Target, the viral interleukin-10 homolog of Ovine gammaherpesvirus 2: MALAHQLPVWIFSIWILYFTLPLSEERVLPLRGNCKLLLQDTVIPNLLYSMRSIFQDIKPYFQGKDPLNNLLLSGQLLEDLQSPIGCDALSEMIQFYLEEVMPQAEIHHPKHKNSVMQLGETLHTLISQLQECTALFPCKHKSLGAQKIKEEVSKLGQYGIIKAVAEFDIFINYMESYFGVK

Starting binder: MSYALWPVFRALRQTFGLEAEDIDLELLKSVVRRHGLGRRPSRAEIEEVARDYLRERARRQAAAA

In silico complex, binder last:
């Protein structure tokens, strides 16, 4: 439930940013923090390109094994990524992939262990870049969208792991949107 | 906020030569949590946690025999 008398100030700040985008004043932008602007000219586009390339190697296998038609990576996650807690949502999801999804995918689907390991390494490189950002503008909130995804994967067991990897291209799309790539 | 599980898992795989299916992920998580590694652990710190995992696994295998 939004507090109406506090929201208008943030809306005006967002509108000002839209008209001054070439030199975004990241220090006055609580919506996005410093993460997007500090990282735009670094290796982030290359990491995302590499992730997408690596994912093509495993895409038919994991998407073919996903028996469920529902979407795990919901629009709620995208909304959280586009909100003032976007940094928190992103960090939370990368951490989830690195701590739960990729290790279990490698353990239980060893035919694709090299590609899964490469995805893990590119994600780990990305989160290391975000740690620089969180030190300057710390991400300290919990994302409802990310929490619901983690709970759903836990309920689905190994089908949840398969589904999380199968939808990795959606996660790449969400990250590209967050960083302004494409 | 610890991201140390992945680097330790990778060290077990690449430095210590374990196959992925031989790694007890729940035990590894508990060992990593016990060490409380920071955001940017050194290679030596990562390898020490990996060795602690191997010692703990060996203790459990010996106890089960």
């Amino acid at each position: 439930m939004a507090l109406a008398h506090q929201l208008p100030v943030w809306i005006f700040s967002i509108w000002i940013l839209y008209f001054t985008l070439p030199l975004s004043e990241e220090r006055v932008l609580p919506l996005r923090g410093n993460c997007k602007l500090l990282l735009q000219d670094t290796v982030i586009p290359n990491l995302l390109y590499s992730m997408r390339s690596i994912f093509q190697d495993i895409k038919p296998y994991f998407q073919g094994k996903d028996p469920l038609n529902n979407l795990l990576l919901s629009g709620q996650l995208l909304e959280d990524l586009q909100s003032p807690i976007g940094c928190d949502a992103l960090s939370e999801m990368i951490q989830f992939y690195l701590e739960e999804v990729m290790p279990q995918a490698e353990i239980h689907h060893p035919k694709h262990k090299n590609s899964v390991m490469q995805l893990g390494e590119t994600l780990h490189t990305l989160i290391s870049q975000l740690q620089e950002c969180t030190a300057l503008f710390p991400c300290k909130h919990k994302s409802l969208g990310a929490q619901k995804i983690k709970e759903e994967v836990s309920k689905l067991g190994q089908y949840g792991i398969i589904k999380a990897v199968a939808e990795f291209d959606i996660f790449i799309n969400y990250m590209e949107s967050y960083f302004g790539v494409k | 906020m610890s991201y140390a599980l992945w680097p330790v898992f990778r060290a077990l795989r690449q430095t210590f030569g374990l196959e992925a299916e031989d790694i007890d992920l729940e035990l590894l998580k508990s060992v990593v949590r016990r060490h409380g590694l920071g955001r940017r652990p050194s290679r030596a710190e990562i390898e020490e946690v990996a060795r602690d995992y191997l010692r703990e696994r060996a203790r459990r295998q010996a106890a089960a025999a």

All structures here are computed, and the effect of each substitution is inferred from those predictions rather than measured.

## Variant 1: Q14K

Q14, in the binder's first helix, only grazes target M117. With Q14K, the prediction is essentially unchanged. Lysine makes the same glancing contact and finds no partner for its charge. The starting binder remains the template, the design to which the next substitution is applied.

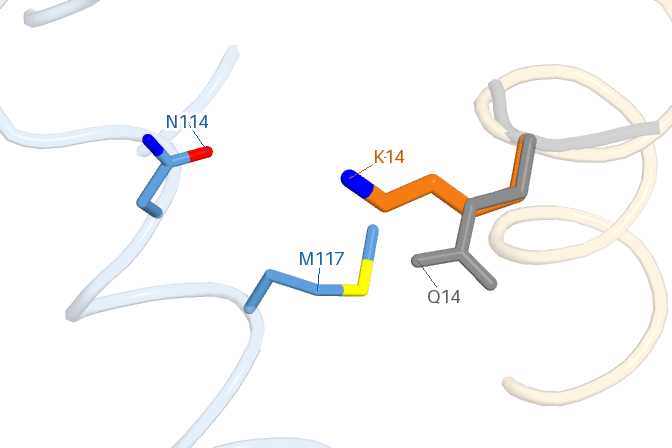
Q14K beside target N114 and M117, with the old side chain in gray, the new one in orange and target residues in blue. Only one of the repeated predictions is pictured each time, with dashes for its possible hydrogen bonds; the text goes by what most predictions agree on, which may be fewer bonds.

## Variant 2: R10F and E56S

Binder R10, in helix 1, lies against target M117 and E121 and forms a salt bridge with the latter. E56, in helix 3, has no lasting target contact. The pair performs on a par with the template in silico and is not kept. F10 covers the same two residues, so packing may be able to stand in for the salt bridge. S56 stays off the interface.

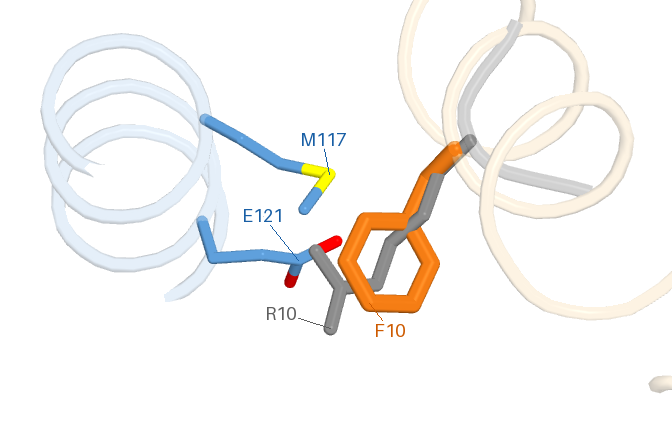
R10F with target M117 and E121.

## Variant 3: Y3F

Y3, in the binder's N-terminal loop, rests on target Q95, I127 and Q131. The predicted effect of removing its hydroxyl is positive. F3 keeps those contacts, adds target S91 and I94, and makes a backbone hydrogen bond to target H124. A fully nonpolar ring probably settles more easily among the isoleucines. Y3F joins the template.

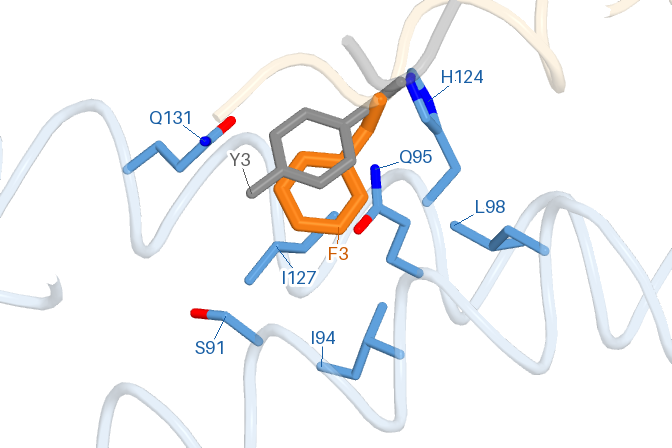
Y3F among target S91, I94, Q95, H124, I127 and Q131.

## Variant 4: R10E

This substitution reverses the charge of binder R10, which packs against target M117 and pairs with target E121. The variant underperforms in silico and is dropped. E10 loses both the packing and the salt bridge, and sits near target E106 and E121. Repulsion is a likely cause, since the uncharged phenylalanine was tolerated here.

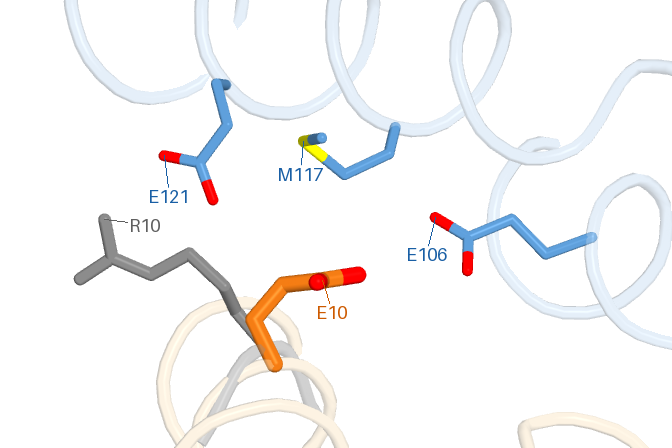
R10E with target E106, M117 and E121.

## Variant 5: Q14L

Binder Q14, at the margin of the interface by target M117, now becomes leucine. This variant outperforms the template in silico. L14 has no persistent contact with the target, so the contacts do not explain the gain. Q14L is carried forward alongside Y3F.

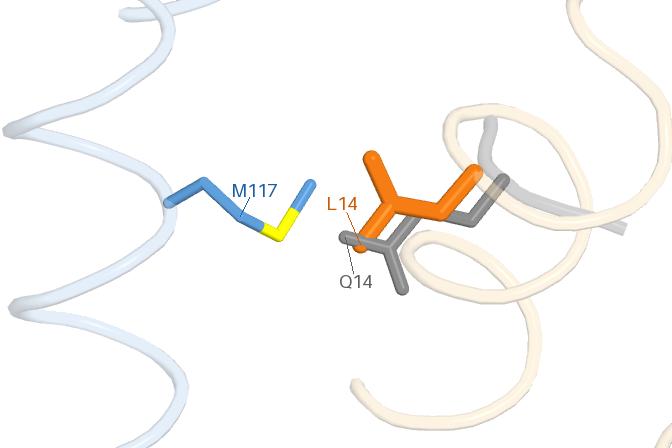
Q14L near target M117.

## Variant 6: W6Y and F9R

Both positions are in binder helix 1. W6 spreads over target L98, M102, P103, M117, G120, E121 and H124, with a hydrogen bond to E121. F9 covers target P103, E106 and M117.

The predicted effect is strongly negative, and the template stands. Y6 still hydrogen bonds to E121 but no longer reaches M102, P103 or M117. R9 gains a salt bridge with E106 and gives up M117. The lost nonpolar packing probably outweighs the new charge pair, though this variant cannot separate the two substitutions.

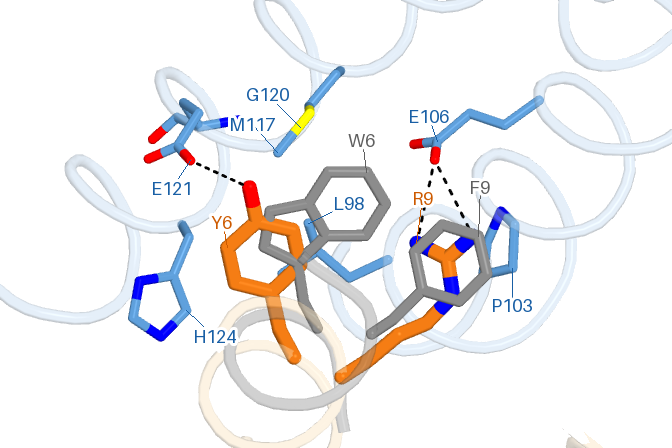
W6Y and F9R with target L98, P103, E106, M117, G120, E121 and H124.

## Variant 7: F3R and L14D

Binder F3 sits against target I94, Q95, I127 and Q131, while L14 has no regular partner. Together, the substitutions underperform by a wide margin in silico and are discarded. R3 leaves the isoleucines and only brushes target Q95, E99 and Q131. D14 remains out of contact. Losing the ring's packing is a plausible cause, but aspartate is also a poor helix former and may contribute.

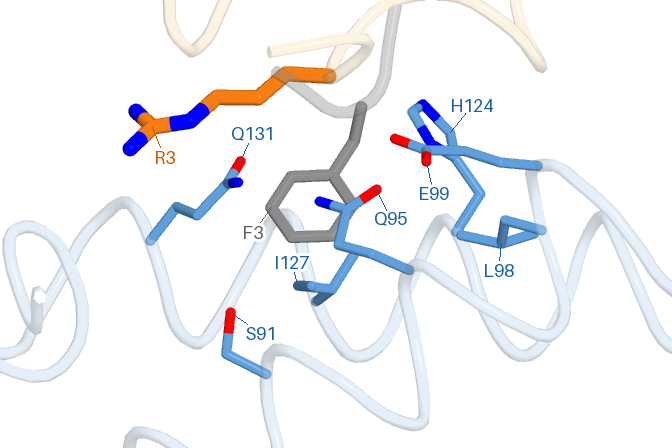
F3R with target Q95, E99, I127 and Q131.

## Variant 8: A20S

A20 lies in the loop after binder helix 1, against target E106 and I107. Serine makes no appreciable difference to the prediction. It keeps both contacts, which suggests that there is room for a small hydroxyl. The template retains alanine.

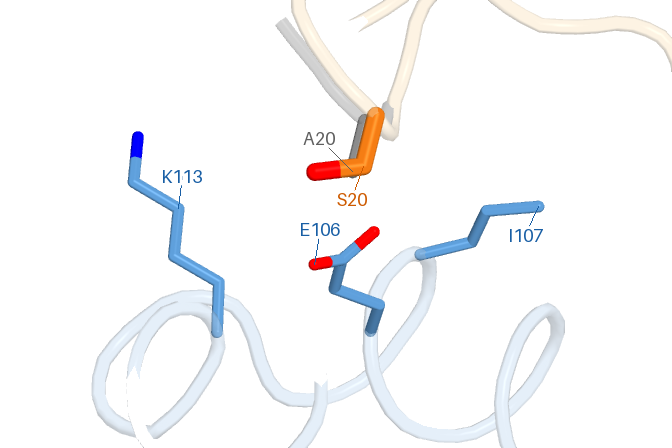
A20S with target E106, I107 and K113.

## Variant 9: W6Y

Here tyrosine alone replaces binder W6, the residue spanning the target surface from L98 and P103 to H124. The predicted effect is negative, and W6 stays. Y6 packs against target L98, G120 and E121 and hydrogen bonds to the M117 backbone, but loses M102, P103 and H124. A single ring seems too small for this site. The decline is milder than in variant 6, implying that F9R added to the loss there.

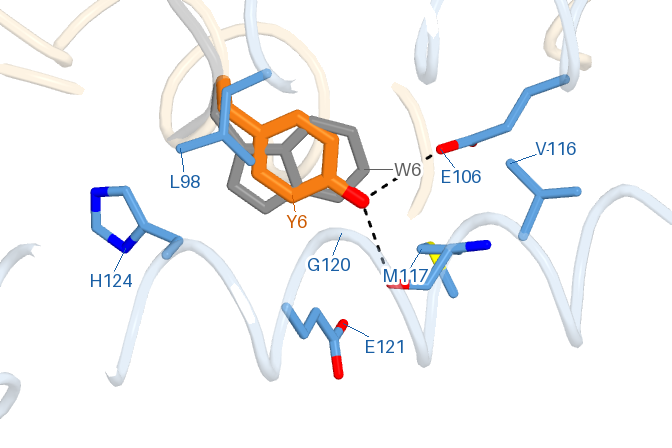
W6Y with target L98, M117, G120, E121 and H124, the old binder overlaid on the new pose.

## Variant 10: L25Y

L25, in binder helix 2, contacts target P103 and Q104. In silico, the tyrosine variant outperforms the template and takes its place. Y25 preserves both contacts and adds a hydrogen bond to the backbone of target E99. Binder L5 and W6 also gain backbone hydrogen bonds to E99. The longer, polar-tipped side chain may help seat both helices on this stretch of the target.

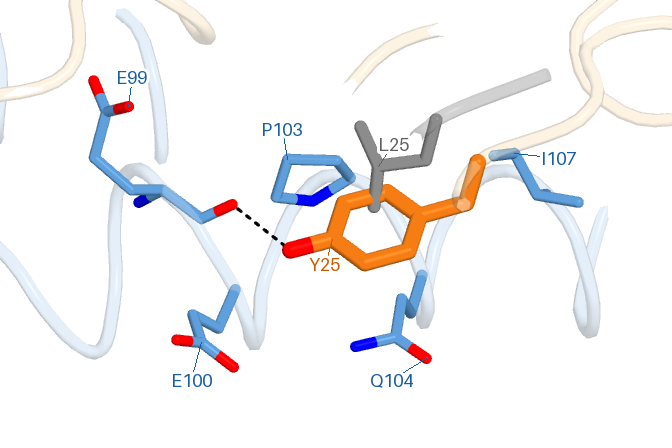
L25Y with target E99, P103 and Q104.

## Variant 11: L5N and P7L

Near the start of binder helix 1, L5 packs against target E99 and P103 and makes a backbone hydrogen bond to E99. P7 only skims target H124.

The predicted effect of the pair is positive, and both enter the template. N5 loses P103 but adds a further hydrogen bond to E99, a natural role for an amide beside a carboxylate. L7 touches H124 as lightly as proline did. Binder F3 gains packing on H124, while W6 sheds some contacts. The new hydrogen bond, a changed helix backbone, or both could be responsible.

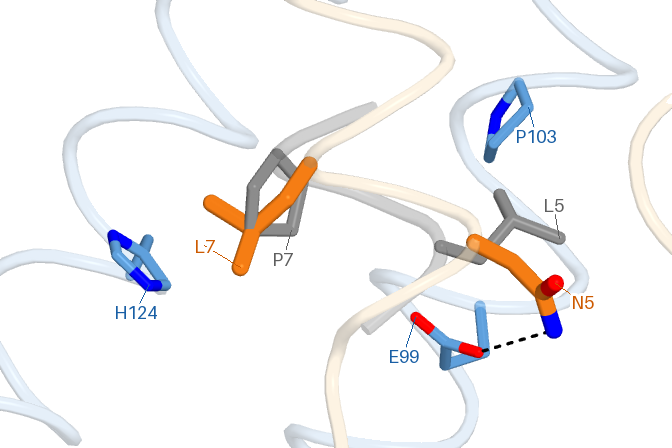
L5N and P7L with target E99, P103 and H124.

## Variant 12: W6V

In the current template, binder W6 covers target L98, P103, G120, E121 and H124, and its backbone bonds to target E99. Valine underperforms severely in silico and is rejected. Only the backbone bond survives, and binder F9 and R10 also lose contact with target M117. Tryptophan, tyrosine and valine together suggest that this site rewards a large aromatic surface.

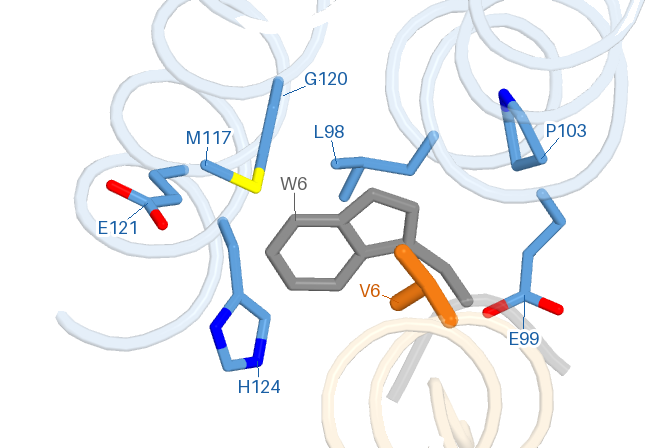
W6V with target L98, E99, P103, G120, E121 and H124.

## Variant 13: R13M

From binder helix 1, R13 forms a salt bridge with target E106, hydrogen bonds to target N114 and lies along target K113 and M117. Methionine has a strongly negative predicted effect, so R13 is retained. The variant cannot be placed reliably on the target, leaving its contacts unknown. Methionine has neither arginine's charge nor its hydrogen bond donors, which probably matter here.

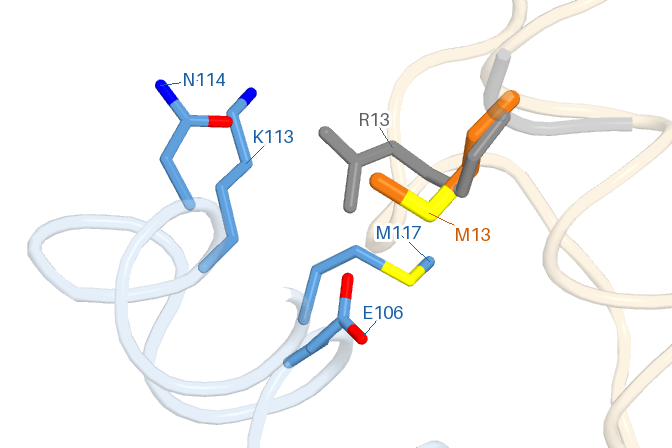
R13M overlaid on the template's pose, with target E106, K113, N114 and M117.

## Variant 14: F3W and Y25H

Binder F3 nestles against target Q95, L98, H124 and I127. Y25 contacts target E99, P103 and I107 and bonds to the E99 backbone. This variant falls far below the template in silico and is set aside.

W3 keeps H124 and I127 and picks up Q131, but leaves Q95 and L98. H25 preserves the backbone bond and much of the packing. Binder R13 loses its hydrogen bond to target N114. The larger ring may fit position 3 poorly, but neither substitution is tested alone.

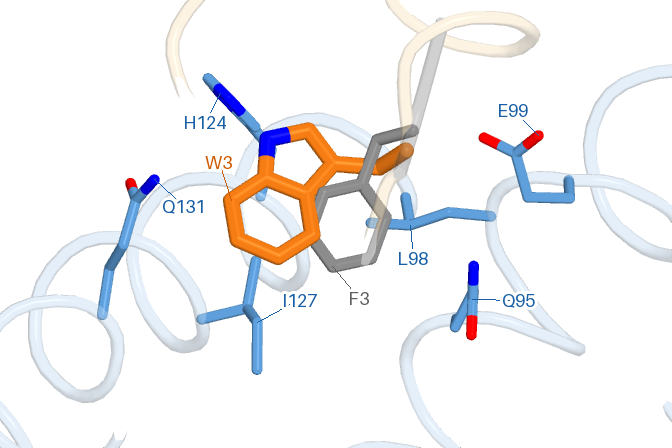
F3W with target Q95, L98, H124, I127 and Q131.

## Variant 15: A20M

Binder A20 now sits against target E106 and K113. The predicted effect of methionine is sharply negative, and alanine stays. No dependable pose emerges. Because serine was tolerated, size is the likely problem: a long side chain may crowd the place where this loop meets the target.

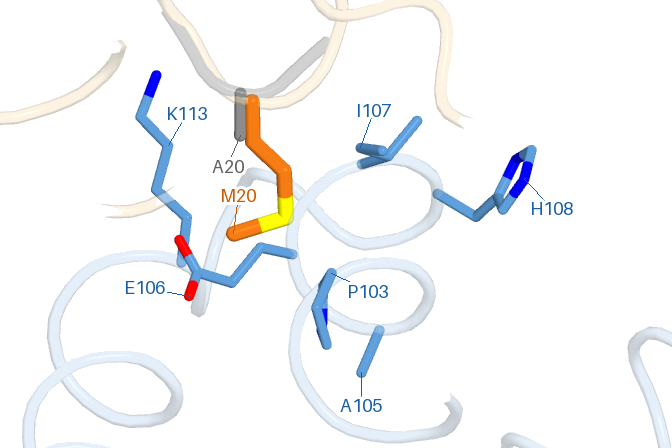
A20M overlaid on the template's pose, with target P103, E106, I107 and K113.

## Variant 16: S2D and R39H

Both are binder loop positions. S2 makes a backbone hydrogen bond to target Q95, and R39 has no consistent contact in this template. The combination underperforms heavily in silico and is not adopted. The binder shifts, with D2 meeting target P84, G86 and C87 and H39 just reaching target Q82. An added negative charge may be unwelcome near the target's acidic surface, but the contacts do not show which substitution causes the move.

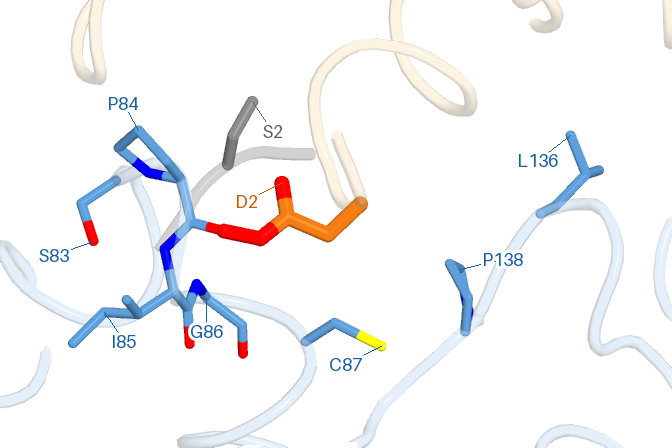
S2D with target P84, G86 and C87, the old binder overlaid on the new pose.

## Variant 17: A4G and F9Y

In binder helix 1, A4 lightly touches target E99, and F9 covers target P103, E106, I107 and M117. The predicted effect is neutral, so the template is unchanged. G4 remains marginal. Y9 keeps all of phenylalanine's packing and adds a hydrogen bond to E106. Preserving the ring probably explains the tolerance, and the extra bond brings no evident gain in this pairing.

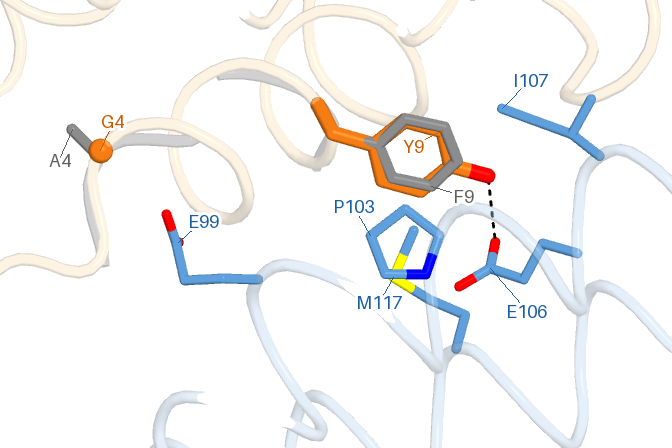
F9Y and A4G with target E99, P103, E106, I107 and M117.

## Variant 18: R10H and L14N

Binder R10 packs against target M117 and pairs with target E121, which L14 only grazes. In silico, this variant greatly underperforms the template and is dropped. The pose moves, and neither H10 nor N14 holds a target contact. Histidine may supply neither arginine's reach nor phenylalanine's nonpolar packing, and asparagine may weaken the helix. Their separate contributions are unknown.

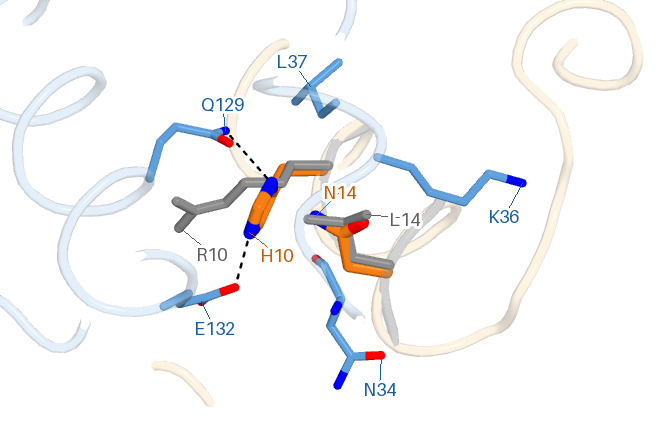
R10H and L14N with target N34, K36, L37, Q129 and E132, the old binder overlaid on the new pose.

## The resulting design

The best design is variant 11, carrying Y3F, L5N, P7L, Q14L and L25Y. It far outperforms the starting binder in silico, and its interface is predicted with confidence.

Final binder: MSFANWLVFRALRLTFGLEAEDIDYELLKSVVRRHGLGRRPSRAEIEEVARDYLRERARRQAAAA

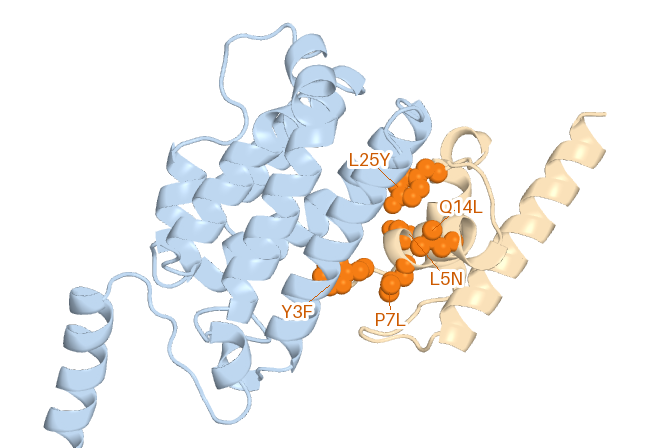
The final complex, with the target in pale blue, the binder in pale orange and the side chains that differ from the start as orange spheres.

## What the predictions favor

The predictions favor aromatic side chains from the binder's N-terminal loop and first helix laid across the target's helices. Binder position 6 does best with tryptophan, covering target L98, P103, G120 and H124. Position 3 suits phenylalanine beside target L98 and I127. Position 9 accommodates phenylalanine or tyrosine over target P103, I107 and M117.

Polar contacts surround this core. Binder R13 pairs with target E106 and appears hard to spare. R10 pairs with target E121, although phenylalanine is tolerated there. Y25 hydrogen bonds to the backbone of target E99, and N5, favored together with L7, also bonds to E99. Binder E19 and E21 pair with target K113, and binder K29 with target E100, but these positions were not varied. Leucine is preferred at binder position 14 for reasons the contacts do not reveal.

The predictions disfavor a smaller side chain at binder position 6, negative charge at 10, methionine at 13 and bulk at 20, where alanine or serine fits. Arginine at 3 or 9, tryptophan at 3, and aspartate or asparagine at 14 also look unfavorable, though that evidence comes only from paired substitutions.